Antibody Fv variants against ThiS

The target is ThiS from Bacteroidota, a small sulfur carrier protein of thiamine biosynthesis. The site spans a short helix, the loop that follows it and parts of the neighbouring strands. The structures and binding effects described here may be plausible, but all are computed and none is measured.

Target sequence: MEVLVNNKLYAVQQGITIAALLQFIQLSAQKGIAIAVNNQVVPKNNWDQQPLQHADSITIIRATQGG

Starting Fv: VH: QVQLQQSGPRLVRPSQTLSLTCAISGDSITSTKVQWSWIRQSPSRGLEWLGRTVYNGEWMNDYAVSVKSRITVNPDTSRNQFTLQLNSVTPEDTALYYCARLRVASYSDPNSFEYWGQGTLVTVSS VL: QSALTQPASVSGSPGQSITISCTGTSSDVGNLDYVSWYQQHPDKAPKVLLYEVSKRPSGVSSRFSGSKSGNTASLTISGLQAEDQADYHCSSLDLPLGLVFGGGTKLTVL

Binder residues carry the prefix H: for the heavy chain or L: for the light chain, and target residues have no prefix. Numbering is sequential along each chain and follows no antibody scheme. Each step makes one edit to the current lead, which is the best design so far and is initially the starting Fv.

Step 1 is L:Leu32Ile, at a CDR-L1 position where leucine rests against Gln30. The edit likely disfavours complex formation and is dropped. The variant has no reliable predicted pose, so its contacts are unknown. Isoleucine is the same size as leucine but branches next to the backbone, a shape that may fit this loop less well.

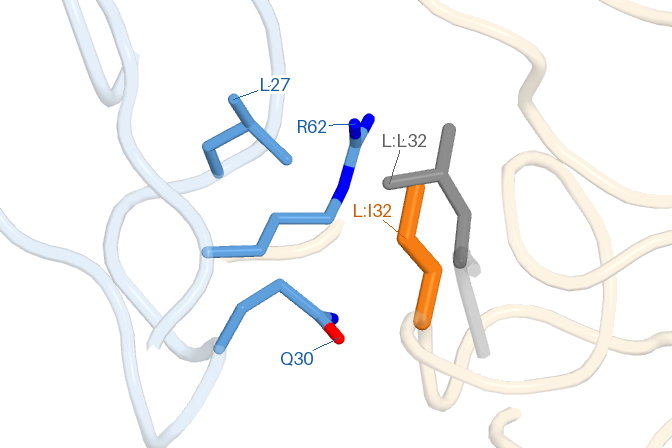
L:Leu32Ile, with the old side chain in grey, the new one in orange and target residues Leu27, Gln30 and Arg62 in blue. These views use one predicted model apiece and draw its polar contacts as dashes; the text counts only contacts that most of the models share.

Step 2, L:Gly98Ile, adds a side chain to a CDR-L3 residue that makes no lasting contact with the target. Under this variant the interaction is expected to be disfavoured, and glycine stays. The binder cannot be placed with confidence. The loop may lack room here, or need backbone angles that only glycine adopts easily.

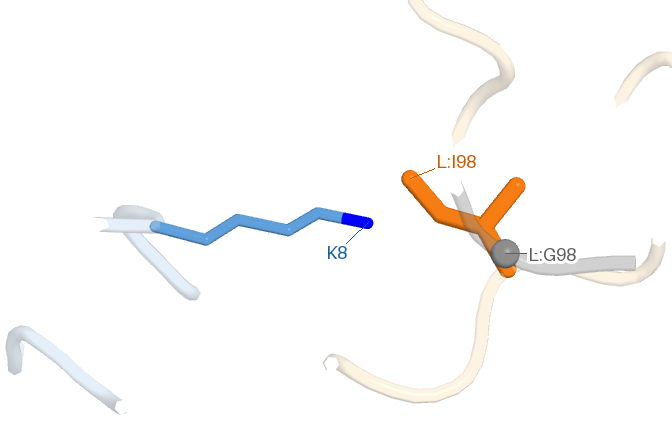
L:Gly98Ile overlaid on the earlier pose, near Lys8.

Step 3 is H:Ala105Asn in CDR-H3, where alanine touches Gln26 and hydrogen bonds to it through the backbone. With asparagine in place, the Fv is predicted to bind about as before, so the current lead stands. Asparagine keeps both contacts and adds a side-chain hydrogen bond to Gln26. That bond may only repay the cost of taking the two amides out of water.

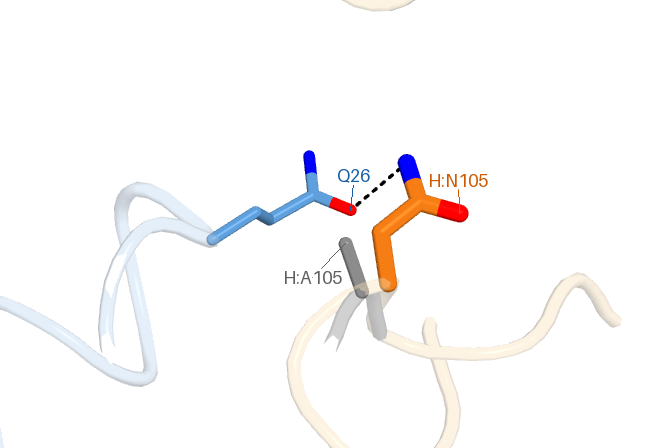
H:Ala105Asn beside Gln26.

Step 4, H:Met60Phe, alters a CDR-H2 residue lying against the hydrophobic patch of Val12, Ile16 and Phe24. The edit is predicted to weaken binding and is set aside. No dependable pose emerges. Both side chains are nonpolar, but flexible methionine can probably follow this surface in a way that a rigid ring cannot.

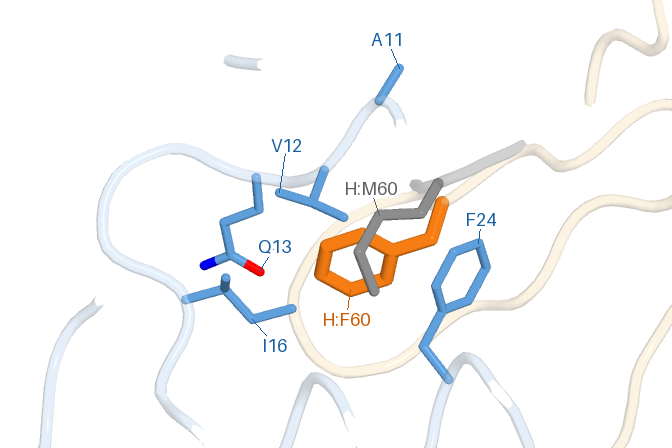
H:Met60Phe overlaid on the earlier pose, with Ala11, Val12, Gln13, Ile16 and Phe24.

Step 5 is L:Tyr34Gly. This CDR-L1 tyrosine lies against Gln26 and Leu27 and hydrogen bonds to the backbone of Gln26 and Gln30. The computed verdict is detrimental, and tyrosine stays. The new pose is uncertain, but glycine has neither ring nor hydroxyl, so it presumably gives up that hold on the target loop.

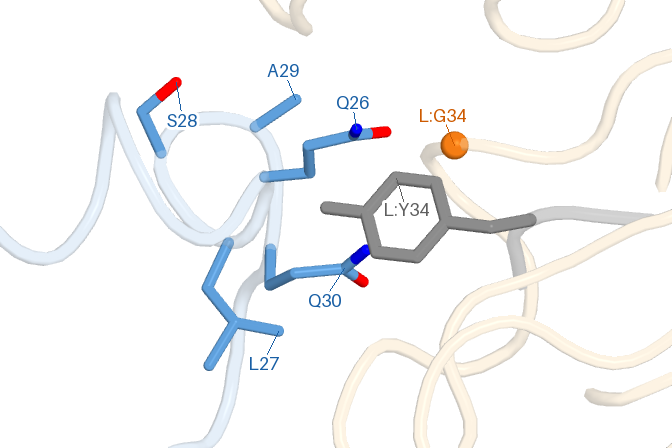
L:Tyr34Gly beside the target loop from Gln26 to Gln30.

Step 6, L:Gly98Asp, returns to the CDR-L3 glycine that has no steady partner on the target. It likely disfavours complex formation and is not kept. Again there is no trustworthy pose. Since a charged and a nonpolar replacement both fare worse, the constraint is probably space or loop shape.

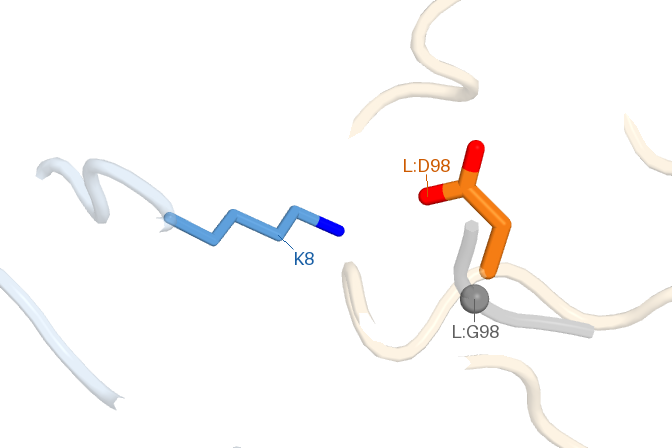
L:Gly98Asp overlaid on the earlier pose, near Lys8.

Step 7 is L:Pro96Trp in CDR-L3, where proline only grazes Lys8. The modelled interaction is less favourable under this variant, so proline remains. The new contacts cannot be assigned. Proline may help set the shape of the loop, or the large indole may have nowhere to sit.

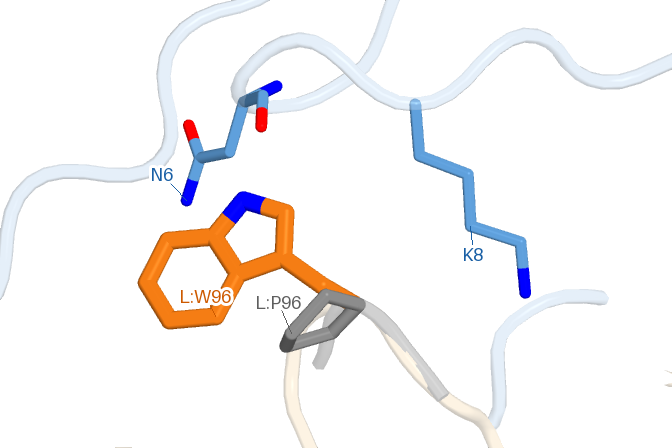
L:Pro96Trp overlaid on the earlier pose, with Asn6 and Lys8.

Step 8, H:Val104Leu, lengthens a CDR-H3 side chain that just brushes Gln23 and Gln26. Once the edit is made, the Fv is predicted to bind more tightly, and this variant becomes the current lead. Leucine settles against Gln26, and L:Tyr34 gains a hydrogen bond to Gln30. Meanwhile H:Arg52 loses its packing against Gln26, H:Ser106 its contact with Ala29, and L:Asp33 its backbone hydrogen bond to Gln30. The longer reach toward Gln26 plausibly outweighs these losses.

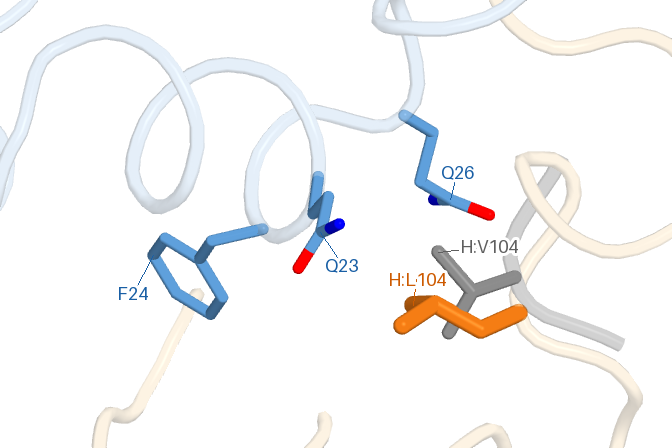
H:Val104Leu with Gln23, Phe24 and Gln26.

Step 9 is H:Gln35Asp in CDR-H1, where glutamine hydrogen bonds to Gln26. The edit is predicted to weaken binding greatly and is dropped. No reliable pose is found. Aspartate is shorter and cannot donate a hydrogen bond from its side chain, and its charge may be costly to bury here.

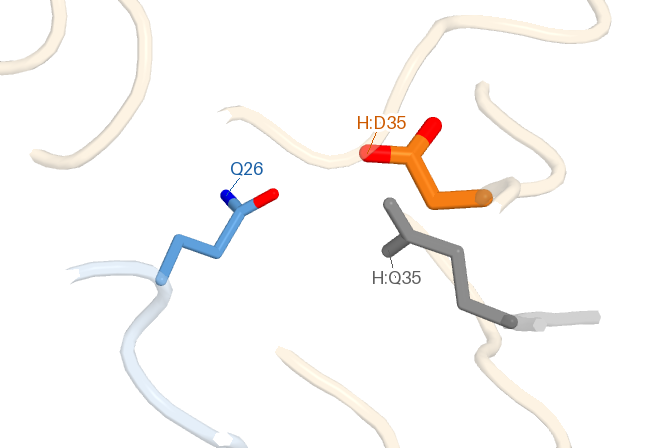
H:Gln35Asp beside Gln26.

Step 10, H:Arg52Met, replaces a CDR-H2 arginine that lies against Phe24 and hydrogen bonds to its backbone. The computed verdict is strongly detrimental, so arginine stays. The variant's placement is unresolved. Methionine can mimic the nonpolar stem of arginine, which suggests that the missing piece is the guanidinium group and its bond to the backbone.

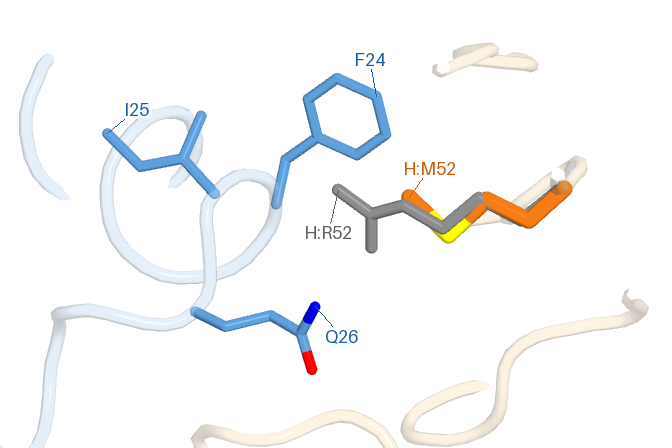
H:Arg52Met overlaid on the earlier pose, with Phe24, Ile25 and Gln26.

Step 11 is H:Leu104Thr, at the CDR-H3 leucine that now touches Gln26. It likely disfavours complex formation, and leucine is retained. Threonine scarcely reaches Gln26, and L:Asn31 loses a backbone hydrogen bond to Arg62. Threonine is short and branched like valine, which supports the idea that reach matters here.

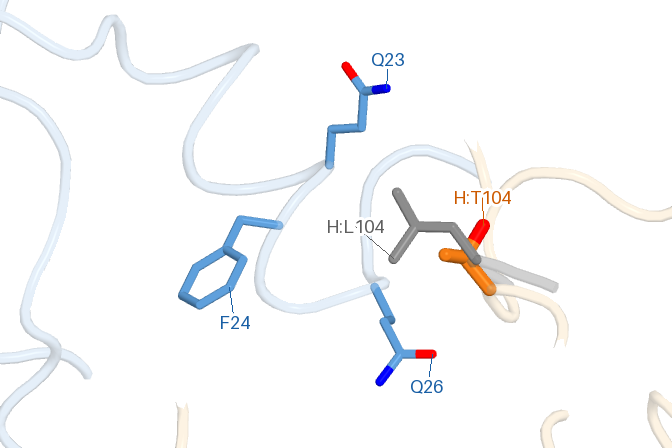
H:Leu104Thr with Gln23, Phe24 and Gln26.

Step 12, L:Leu32Trp, revisits the CDR-L1 leucine resting on Gln30. Under this variant the interaction is expected to be favoured, and it becomes the current lead, with H:Leu104 carried along. Tryptophan spans Leu27, Gln30 and Arg62, and its broad, flat ring probably suits the leucine and the long stems of the two polar residues. Elsewhere H:Arg52 regains Gln26 and H:Asn56 forms hydrogen bonds to Gln13, while H:Ala105 loses its backbone bond to Gln26 and L:Tyr34 loses a hydrogen bond and packing with Gln30.

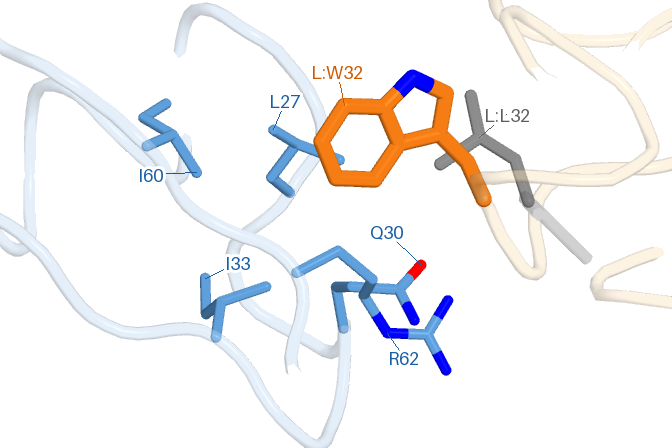
L:Leu32Trp with Leu27, Gln30, Ile33, Ile60 and Arg62.

Step 13 is H:Asn56Met in CDR-H2. The asparagine touches Gln13 and forms both backbone and side-chain hydrogen bonds with it. With methionine in place, the Fv is predicted to bind more tightly, and the edit joins the current lead. Methionine lies against Ala20, Gln23 and Phe24 on the helix instead. Covering this largely nonpolar surface is probably worth more than hydrogen bonds that water can replace.

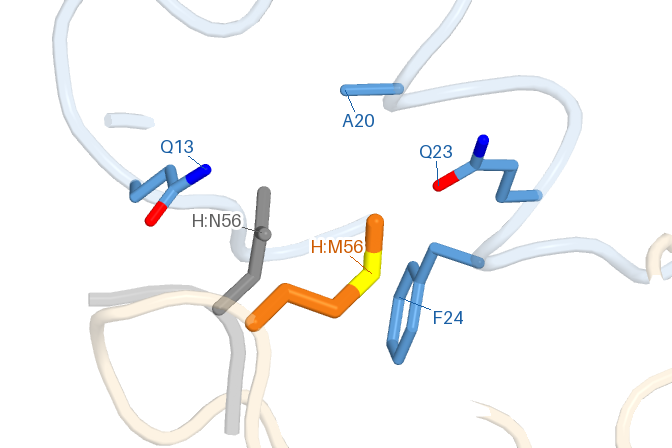
H:Asn56Met with Gln13, Ala20, Gln23 and Phe24.

Step 14, H:Arg52Thr, changes the CDR-H2 arginine that bonds to the Phe24 backbone and now touches both Phe24 and Gln26. The edit is predicted to weaken binding sharply and is discarded. The variant has no convincing pose. Threonine can donate a hydrogen bond but is probably too short to deliver it, so with the methionine result this suggests a need for both length and a polar tip.

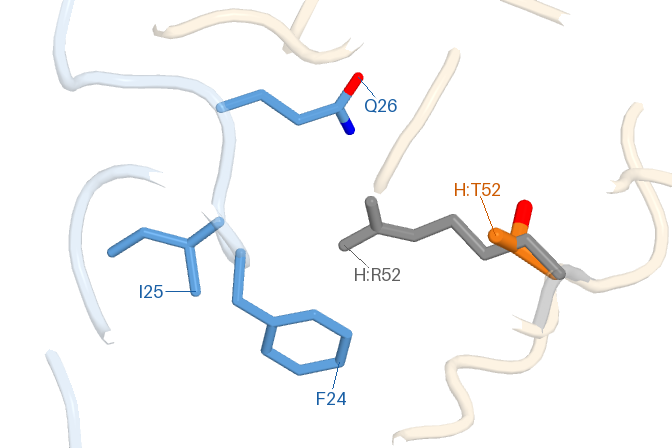
H:Arg52Thr overlaid on the earlier pose, with Phe24, Ile25 and Gln26.

Step 15 is H:Gln35Asn, which shortens the CDR-H1 amide bonded to Gln26. The computed verdict is detrimental, and glutamine stays. Asparagine still hydrogen bonds to Gln26, while H:Leu104 picks up packing and H:Ala105 a backbone bond with the same residue. The contacts therefore do not explain the loss, though the shorter side chain may bond with poorer geometry.

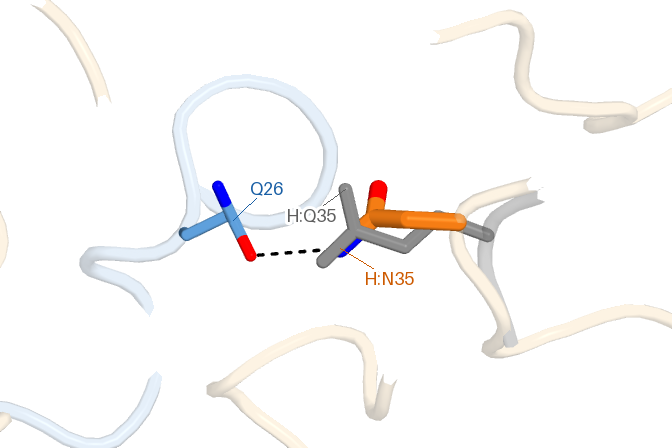
H:Gln35Asn beside Gln26.

Step 16, H:Tyr107His, replaces a CDR-H3 tyrosine that hydrogen bonds to Gln23. It likely leaves complex formation about the same, and the current lead is unchanged. Histidine makes no persistent target contact, while L:Trp32 gains one with Ile33. The bond to Gln23 seems to contribute little, or its loss is offset.

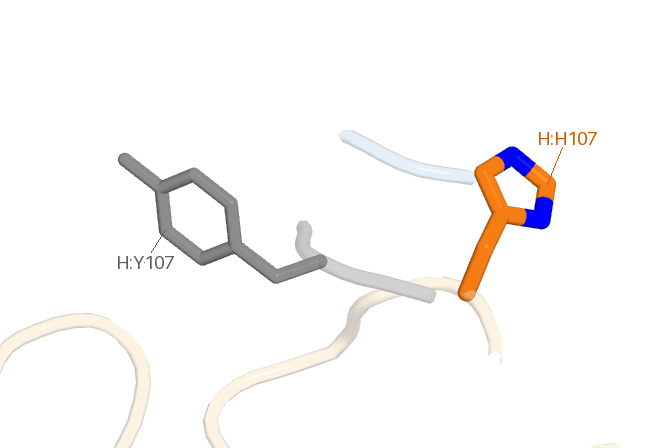
Close-up of H:Tyr107His, with the earlier binder overlaid on the new pose.

The best design overall is the one from step 13, which carries H:Val104Leu, L:Leu32Trp and H:Asn56Met. It is predicted to bind far better than the starting Fv, and its interface is modelled with moderate confidence.

Final Fv: VH: QVQLQQSGPRLVRPSQTLSLTCAISGDSITSTKVQWSWIRQSPSRGLEWLGRTVYMGEWMNDYAVSVKSRITVNPDTSRNQFTLQLNSVTPEDTALYYCARLRLASYSDPNSFEYWGQGTLVTVSS VL: QSALTQPASVSGSPGQSITISCTGTSSDVGNWDYVSWYQQHPDKAPKVLLYEVSKRPSGVSSRFSGSKSGNTASLTISGLQAEDQADYHCSSLDLPLGLVFGGGTKLTVL

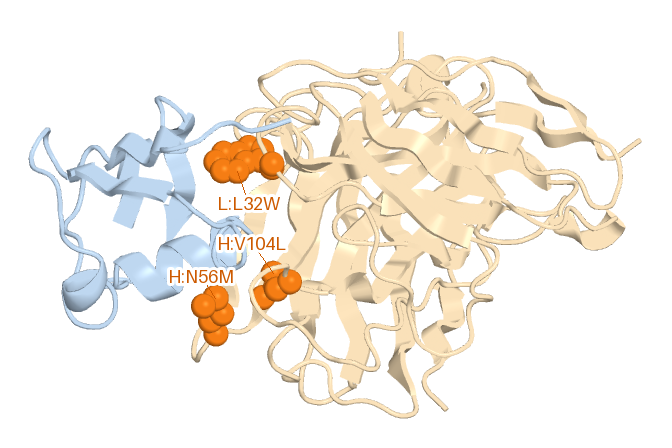
The final complex, with the target in pale blue, the binder in pale orange and the side chains that differ from the start as orange spheres.

The predictions favour a binder that holds Phe24 and Gln26 with polar side chains of the proper length. That means arginine at H:52 for the Phe24 backbone, glutamine at H:35 for Gln26, and tyrosine at L:34 against Gln26. Around this centre they favour nonpolar side chains with reach: flexible methionines at H:56 and H:60 for the helix and the patch beside it, and tryptophan at L:32 across Leu27, Gln30 and Arg62. Leucine is preferred at H:104, although its contact with Gln26 is not steady in the final model.

The changes predicted to cost most are methionine or threonine at H:52 and aspartate at H:35. The predictions also argue against a shorter amide at H:35, branching next to the backbone at L:32 or H:104, phenylalanine at H:60, removing the ring of L:Tyr34, and adding bulk at L:Pro96 or L:Gly98. Adding a hydrogen bond at H:105 or removing one at H:107 is expected to make little difference.